# Interface review of a minibinder against a Mesorhizobium DUF6984 protein

A tryptophan on one of the target's strands was the landmark of this binding site, with an aspartate close by in the strand and a tyrosine and a phenylalanine in the following loop. The target was a DUF6984 domain-containing protein from Mesorhizobium, and the binder was a 92-residue minibinder. All structures were computed, and every verdict on binding was a prediction drawn from them, with nothing measured.

Target sequence: MAIVLPLETEVLNELRLELLKFLSDHSGLSVPAAVSFTKMDDGDMGSFEAVAVGHSLTTKARLISDFAYTDVDGMGVLVSAFSDGHVISAVDFWRYDFGPILSFPEAKDLEAR

Starting binder: DSIGKEIKANLKNLSNGLKSKKVTIKLLEEDDDKVVVEYDGKTYTFKVESTEPVLAPVNGEEVSEDSLELANLYKVSAEIDGEEYWYNFFIQ

Predicted starting complex, target first:
């Protein structure tokens, strides 16, 4: 069952890290030892950038995987990983009604698409 | 037929995440491998990367199990001014 929002930034970043680890492992990619997370301006749908500490986003990234989960009100959410071939640098959330997500997924909540 | 209708789209700029946004586009043309849209007074042609049937809420109705209908999830892409963009949207 997904984790209900809102959450403190530190807690949310731990969940983002666990999601990043899951998505990276699924695609055979490594996770940088230290990662900085930046929320995207997407209407609180949960999308975020993941950048190794001390670096900036400079490389185009392509879609490598899609997963879906069901939010607490029954709305579907698509979670998409984007990679430059070395690391996942962006994770896009799209709640199908374009509303804010109400919960953040754990690995067990995700189904591959 | 969704041609000529305004639809919501998830615009993702993977070269610079600060440029990502949710937008409204007007669908001008749809083919198996491309979609043409109007946004902010300009016309753009996108490559269709994938389509997938999903259950989605019926436009304008309350969300419930009985209000979900099969729709096509489009994932499209284009390079604009040296940056790659992705759009996600439904066509019902």
């Amino acid at each position: 069952m997904a984790i209900v929002l809102p959450l403190e930034t530190e807690v949310l970043n731990e969940l983002r890290l666990e999601l990043l680890k899951f998505l990276s492992d699924h695609s055979g990619l490594s996770v940088p030892a230290a990662v900085s997370f930046t929320k995207m301006d997407d209407g609180d749908m949960g999308s975020f950038e993941a950048v190794a500490v001390g670096h900036s986003l400079t490389t185009k990234a392509r879609l490598i995987s899609d997963f879906a989960y069901t939010d607490v009100d029954g709305m579907g959410v698509l979670v998409s990983a984007f990679s430059d071939g070395h690391v996942i640098s962006a994770v896009d959330f799209w709640r199908y009604d374009f509303g804010p997500i109400l919960s953040f997924p754990e690995a067990k909540d995700l189904e591959a698409r | 037929d969704s041609i000529g209708k305004e639809i919501k789209a998830n615009l993702k700029n993977l070269s610079n995440g600060l440029k990502s946004k949710k937008v409204t586009i007007k669908l001008l043309e749809e083919d198996d491998d491309k979609v043409v849209v109007e946004y902010d007074g300009k016309t753009y042609t996108f490559k269709v990367e994938s389509t997938e049937p999903v259950l989605a809420p019926v436009n304008g109705e309350e969300v419930s199990e009985d209000s979900l209908e099969l729709a096509n999830l489009y994932k499209v892409s284009a390079e604009i001014d040296g940056e790659e963009y992705w759009y996600n949207f439904f066509i019902q």

In the starting model, binder N10, L73, N88 and F90 gathered around that tryptophan, target W94. Binder K12, K75 and E84 formed salt bridges with target D92, D66 and R62, respectively. Each trial edited the incumbent, the best design up to that point, and was judged against it.

## The binder loops and the strands facing target W94

Trial 1 made L14V/E52Y/P57A. Binder loop residue L14 had rested on target A61 and F82, E52 in strand 4 had grazed target R113, and loop residue P57 had lain against target M75, Y96 and D97. The variant was predicted to be affinity-lowering and was dropped. It could not be placed reliably on the target, so its contacts were unknown. Shrinking both loop side chains may have removed useful nonpolar surface, though no edit was isolated.

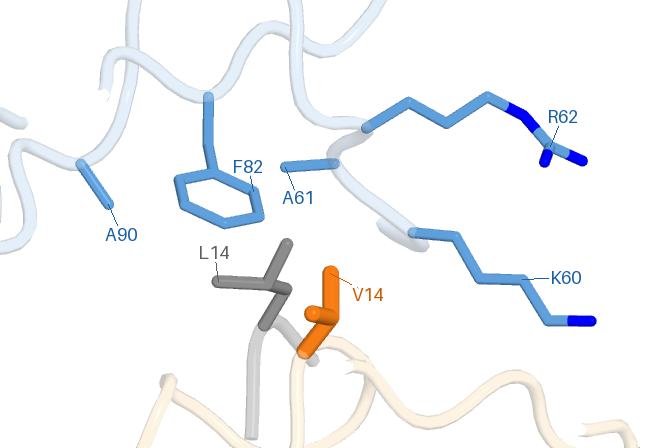
L14V near target A61, F82 and A90, with the old side chain in gray, the new one in orange and target residues in blue. Throughout, dashed lines are the polar contacts of just the one model drawn; the text follows the consensus of the predictions, so the two can differ.

Trial 2 tried K12I/L73F. In binder strand 1, K12 had paired with target D92, while L73 in strand 5 had touched target W94. For predicted binding, the pair was harmful, and the starting design remained the incumbent. No dependable bound arrangement emerged. Isoleucine cannot form a salt bridge, and phenylalanine may have crowded the tryptophan; either could have accounted for the loss.

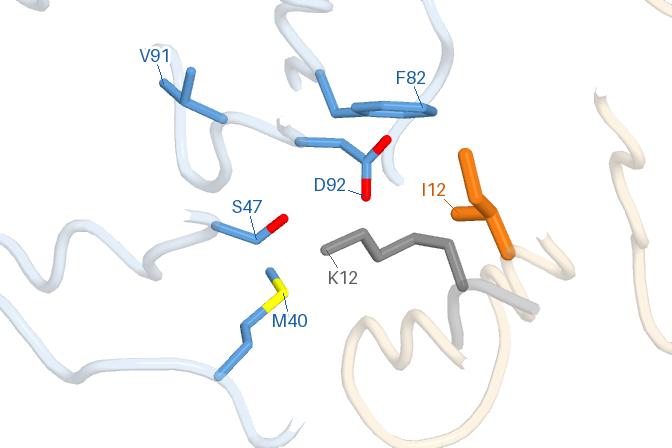
K12I with target M40, S47, F82 and D92.

Trial 3 introduced S20N in a binder loop, where serine had only brushed target D41. The change helped modelled binding and was carried forward. N20 made no lasting contact with the target in this model, although elsewhere binder E84 gained packing against target R62. The benefit belonged to this edit, but the contacts at the edited position did not explain it.

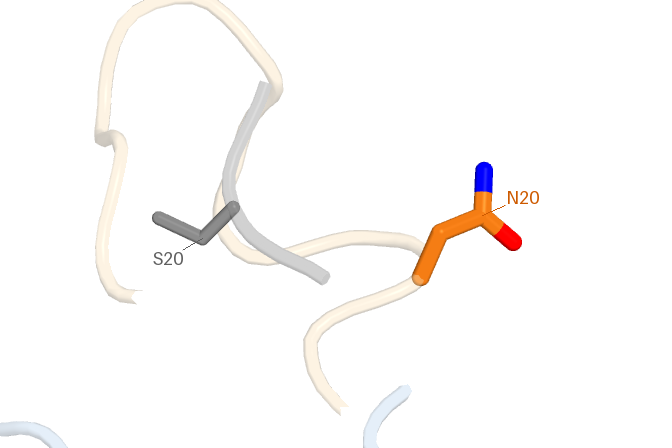
S20N with the two designs superimposed and no target residue close enough to be drawn.

Trial 4 combined N10H/K75R/N88S across binder strands 1, 5 and 6. N10 had touched target W94 and F98, K75 had bridged to target D66, and N88 had leaned on target W94. In this mutant, computed binding was diminished, and the edits were discarded. H10 retained its aromatic neighbors and added a hydrogen bond to target D92, R75 kept the bridge with extra packing, and S88 still reached the tryptophan. Binder E84 lost its packing on target R62, but the edited positions themselves offered no clear explanation.

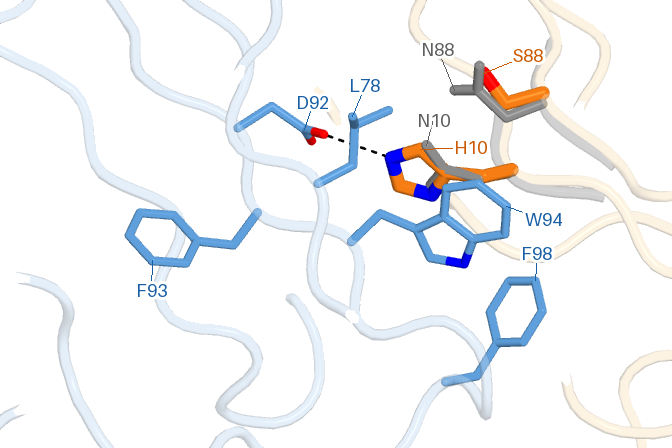
N10H/N88S with target L78, D92, W94 and F98.

## Around target F98 and the aspartates

Trial 5 made K22L in binder strand 2, where lysine had lain against target F98. By the model's reckoning, the variant was a weaker binder than the incumbent, and it was set aside. L22 still touched that ring, while the packing of binder E84 on target R62 disappeared again. Lysine's long, flexible chain may have suited the spot because it could meet an aromatic ring while leaving its charged tip in water.

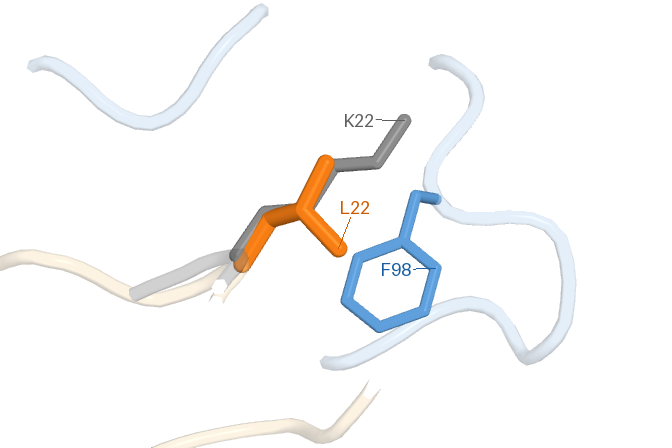
K22L beside target F98.

Trial 6 tested K12E/L18S/L55Y. Binder K12 had contacted target F82 and D92, loop residue L18 had rested on target M40, and L55 in strand 4 had skimmed target Y96. The prediction marked the variant as strongly affinity-lowering, so the incumbent stood. E12 kept the same neighbors but brought a negative charge close to target D92. S18 lost hold of the methionine, Y55 remained marginal, and binder E84 no longer packed against target R62. Repulsion between the carboxylates was a plausible cause, though it was not tested alone.

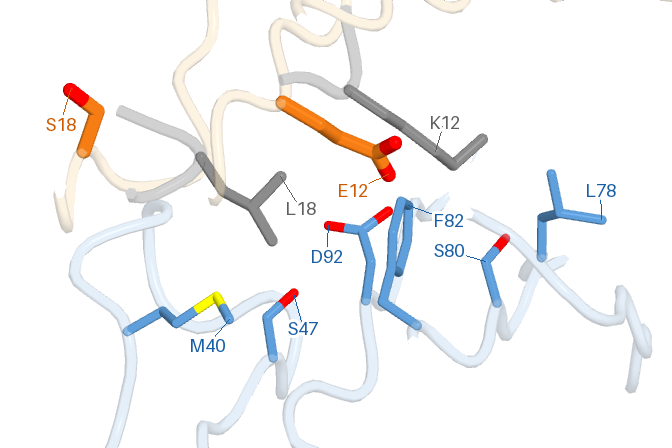
K12E/L18S with target M40, S80, F82 and D92.

Trial 7 took K75R by itself, replacing the binder lysine that had paired with target D66. For computed binding, the edit was inconsequential, and lysine stayed. R75 preserved the salt bridge and added packing against the aspartate, suggesting that either positive side chain could serve. The loss in trial 4 therefore more likely came from N10H, N88S or the combination of edits.

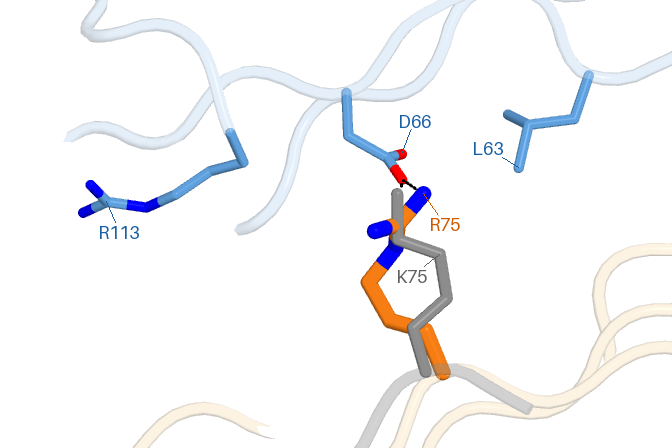
K75R with target L63, D66 and R113.

## The backbone of target L63 and the surface around target M75

Trial 8 made V63W/E65V/W86Y. Binder loop residues V63 and E65 had lacked stable target contacts in the incumbent, and W86 in strand 6 had rested on target L63. The change helped predicted binding, and all three edits entered the incumbent. W63 reached target D97, and V65 met target D73 and M75. Y86 lay against target L63 and F82 and hydrogen-bonded to the backbone of that leucine. Tyrosine's pairing of a ring with a hydroxyl probably suited this spot, but the new loop contacts could equally have contributed.

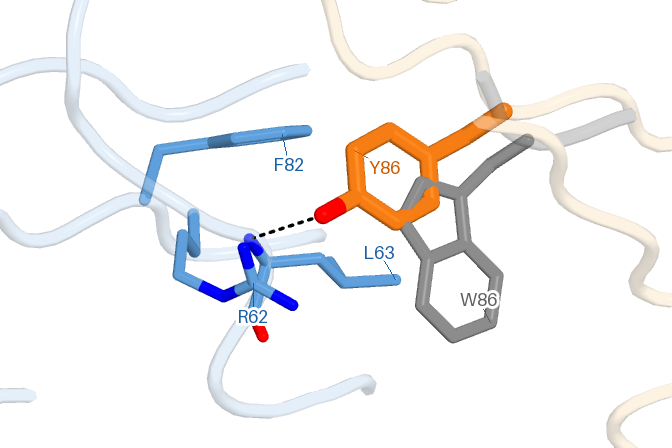
W86Y with target R62, L63 and F82.

## The binder loop near target M40

Trial 9 introduced G17Y/N20K. Binder G17 had grazed target M40, and N20 had by now acquired a hydrogen bond to the backbone of target F93. The mutant's predicted binding was greatly diminished, and it was dropped. Its position on the target was too uncertain to read contacts from. Replacing glycine may have restricted the loop's shape, and lysine may have been a poor substitute for the short amide of asparagine.

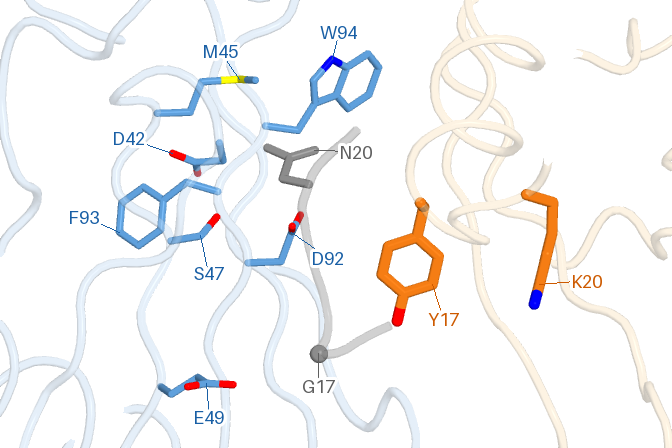
G17Y/N20K with the two designs superimposed, near target M45, S47, D92, F93 and W94.

Trial 10 tried L18F, at the binder leucine that had touched target M40. The model rated the variant as good a binder as the incumbent, which was retained. F18 found no steady partner. Elsewhere, binder W63 gained contact with target D73 and M75, while binder V65 lost its contact with that aspartate. The methionine contact appeared dispensable or readily offset, which cast more suspicion on K12E in trial 6.

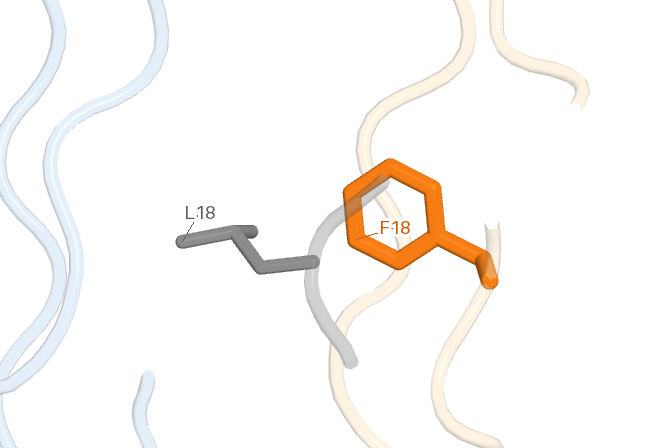
L18F with the two designs superimposed and no target residue near enough to be drawn.

## The aromatic patch of target W94, Y96 and F98

Trial 11 combined K8F/L73V/K75Q. Binder K8 in strand 1 had lain against target F98, L73 had touched target W94, and K75 had held the salt bridge to target D66. The variant was predicted to be sharply affinity-lowering and was not kept. No trustworthy placement was obtained. Glutamine removed the charge that lysine and arginine had both supplied, and valine may have been too short to reach the tryptophan, but an effect of K8F could not be excluded.

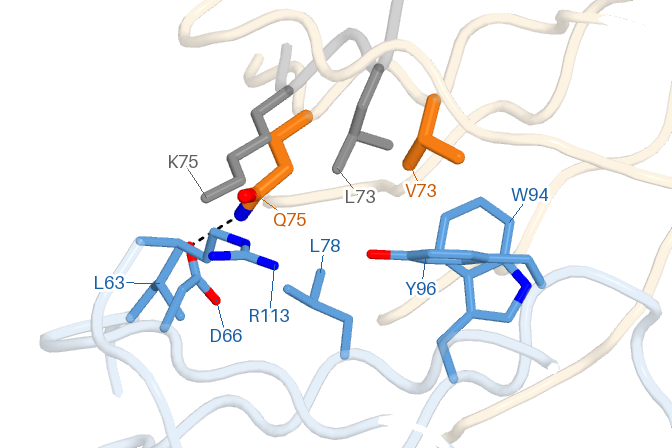
L73V/K75Q with target D66, L78, W94 and Y96.

Trial 12 made A9Y/N10M/F90Y. In binder strand 1, A9 had brushed target F98 and N10 had contacted target W94 and F98; in strand 6, F90 had sat against target W94 and Y96. For modelled binding, the set was very harmful, and the incumbent stood. The complex was again too uncertain to interpret. Every edit enlarged a side chain near the aromatic patch, so crowding was a reasonable guess.

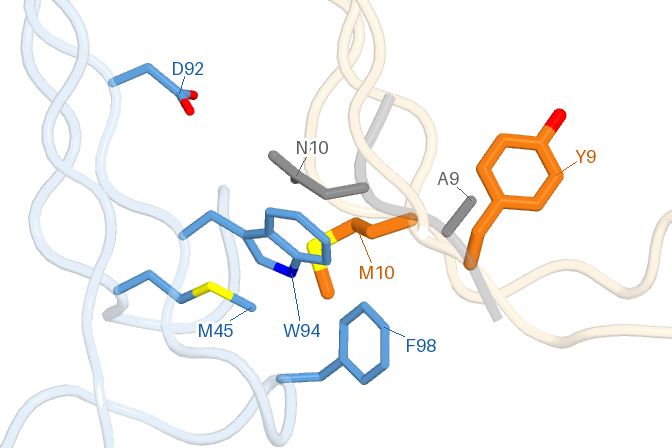
A9Y/N10M with target M45, D92, W94 and F98.

## Target R113 and the binder loop beside target D92

Trial 13 tested E52V/Y87L. Binder E52 had formed a salt bridge with target R113, while Y87 in strand 6 had made no regular target contact. The change helped computed binding, and both edits were carried forward. V52 packed against the arginine, and L87 stayed out of the interface. Binder K19 gained packing on target D41 and binder N20 on target W94, while binder L18 and V65 parted from target M40 and D73, respectively. Valine favors strands and can meet the hydrocarbon part of arginine, which may have helped, but Y87L could also have acted through the binder's fold.

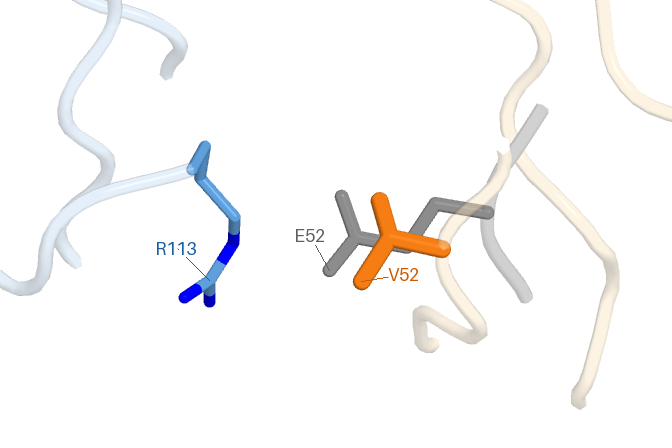
E52V beside target R113.

Trial 14 made K19R in the binder loop, where lysine had lain against target D41 and hydrogen-bonded to its backbone. In this mutant, predicted binding was preserved, and the incumbent kept its lysine. R19 touched target M40 and D92, bonded to the backbone of target F48, and formed salt bridges with target E49 and D92. Binder N20 switched a hydrogen bond from target D92 to S47, binder L14 replaced L18 against target F82, and binder W63 regained target D97. The rearrangement apparently traded one set of interactions for another of similar worth.

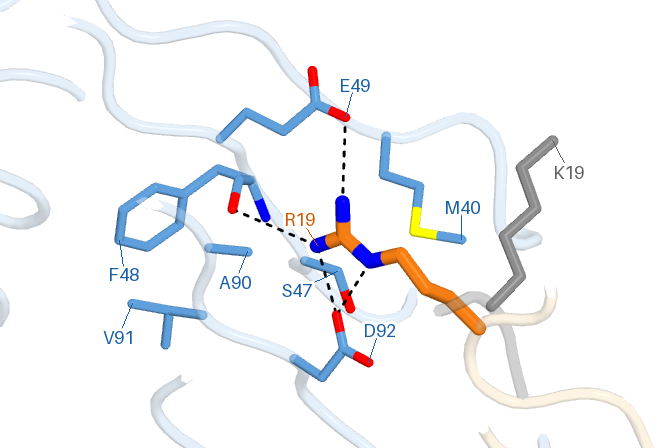
K19R with target M40, F48, E49 and D92.

## The contacts with target F82 and M75

Trial 15 introduced L18Y/K22W/L68V. Binder L18 had by then settled on target F82, K22 on target F98, and loop residue L68 on target M75. By the model's reckoning, this was a far weaker binder than the incumbent, and it was discarded. Y18 spread across target A61, F82 and A90, and W22 stayed on target F98, but V68 lost the methionine. Binder K19 and V54 also lost their packing on target D41 and Y96, respectively. Shortening L68 or replacing K22, unfavorable already in trial 5, may have outweighed the tyrosine's wider reach.

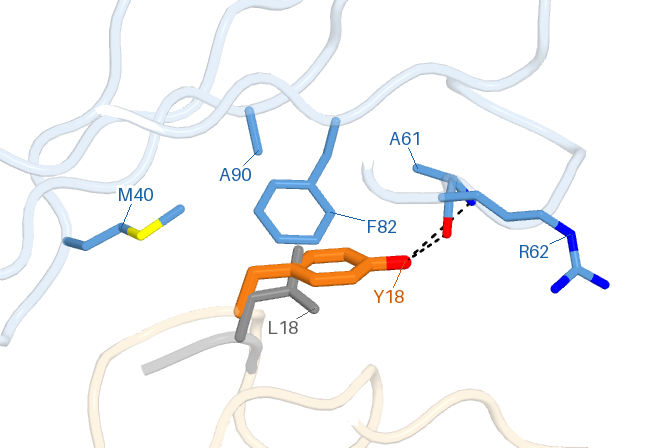
L18Y with target M40, A61, F82 and A90.

Trial 16 tried P57L/F90Q. Binder P57 had nestled against target M75, Y96 and D97, and binder F90 against target W94 and Y96. The variant was computed to be strongly affinity-lowering and was set aside. L57 retained only the methionine, Q90 scarcely reached the rings, and the whole binder shifted. Binder L18 and K19 left target F82 and D41, and binder N20 lost its bond to target F93, while binder K8, L14 and K19 picked up contacts. Losing the rigid proline and the aromatic ring together probably loosened the fit around target Y96.

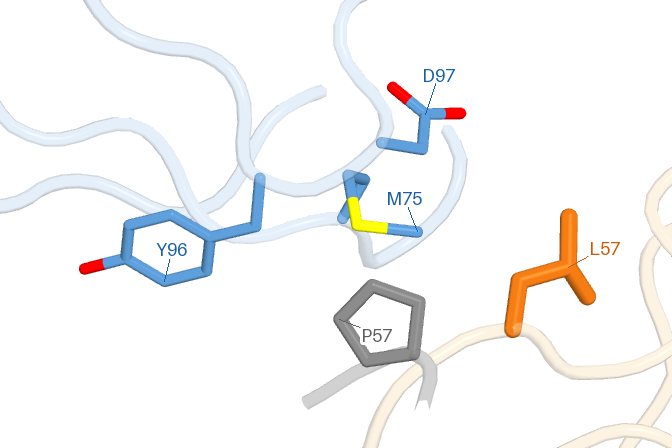
P57L with target M75, Y96 and D97.

Trial 17 made N20D/L68Y. Binder N20 had hydrogen-bonded to target D92 and the backbone of target F93 while touching target W94, and binder L68 had rested on target M75. For predicted binding, the pair was harmful and was not adopted. Neither new side chain held a stable target contact. Binder K12 lost its salt bridge, and binder L18 and K19 lost their packing, although binder K8 and L14 gained some. Aspartate lacks asparagine's side-chain hydrogen-bond donor and would repel target D92, which may have displaced the loop; the lost methionine contact could also have mattered.

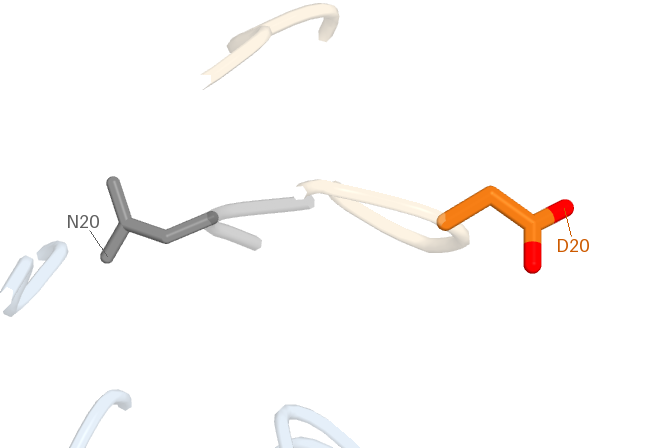
N20D with the two designs superimposed and no target residue within drawing range.

## The whole interface

The best design came from trial 13 and carried S20N/E52V/V63W/E65V/W86Y/Y87L. It was predicted to bind far better than the starting design, with a confidently modelled interface.

Final binder: DSIGKEIKANLKNLSNGLKNKKVTIKLLEEDDDKVVVEYDGKTYTFKVESTVPVLAPVNGEEWSVDSLELANLYKVSAEIDGEEYYLNFFIQ

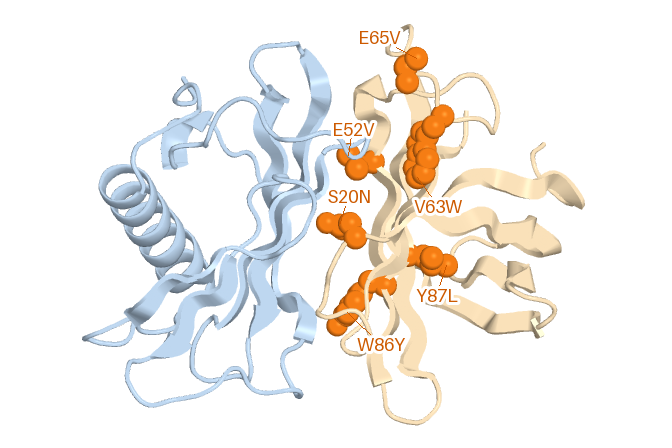
The final complex, with the target in pale blue, the binder in pale orange and side chains that differ from the start as orange spheres.

The predictions favored a binder that covered the target's aromatic patch with the side chains already there. Binder N10, L73, N88 and F90 surrounded target W94, binder P57 and V54 met target Y96, and binder K22 lay against target F98. Leucine at binder position 68 reached target M75 where valine and tyrosine did not. Of these positions, only 22 was edited alone, so the other preferences were less certain.

Around that patch, the models favored positive charges facing the target's aspartates: binder K12 opposite target D92, and lysine or arginine at binder position 75 opposite target D66. They preferred a neutral amide at binder position 20, accepted lysine or arginine at 19, and tolerated leucine or phenylalanine at 18. Binder Y86 against the backbone of target L63, binder W63 (finally against target F98) and binder V52 against target R113 were favored as members of grouped edits.

The predictions argued against placing acidic side chains near target D92, removing the charge opposite target D66, or replacing binder P57 and F90. Extra bulk and additional contacts did not by themselves bring stronger predicted binding.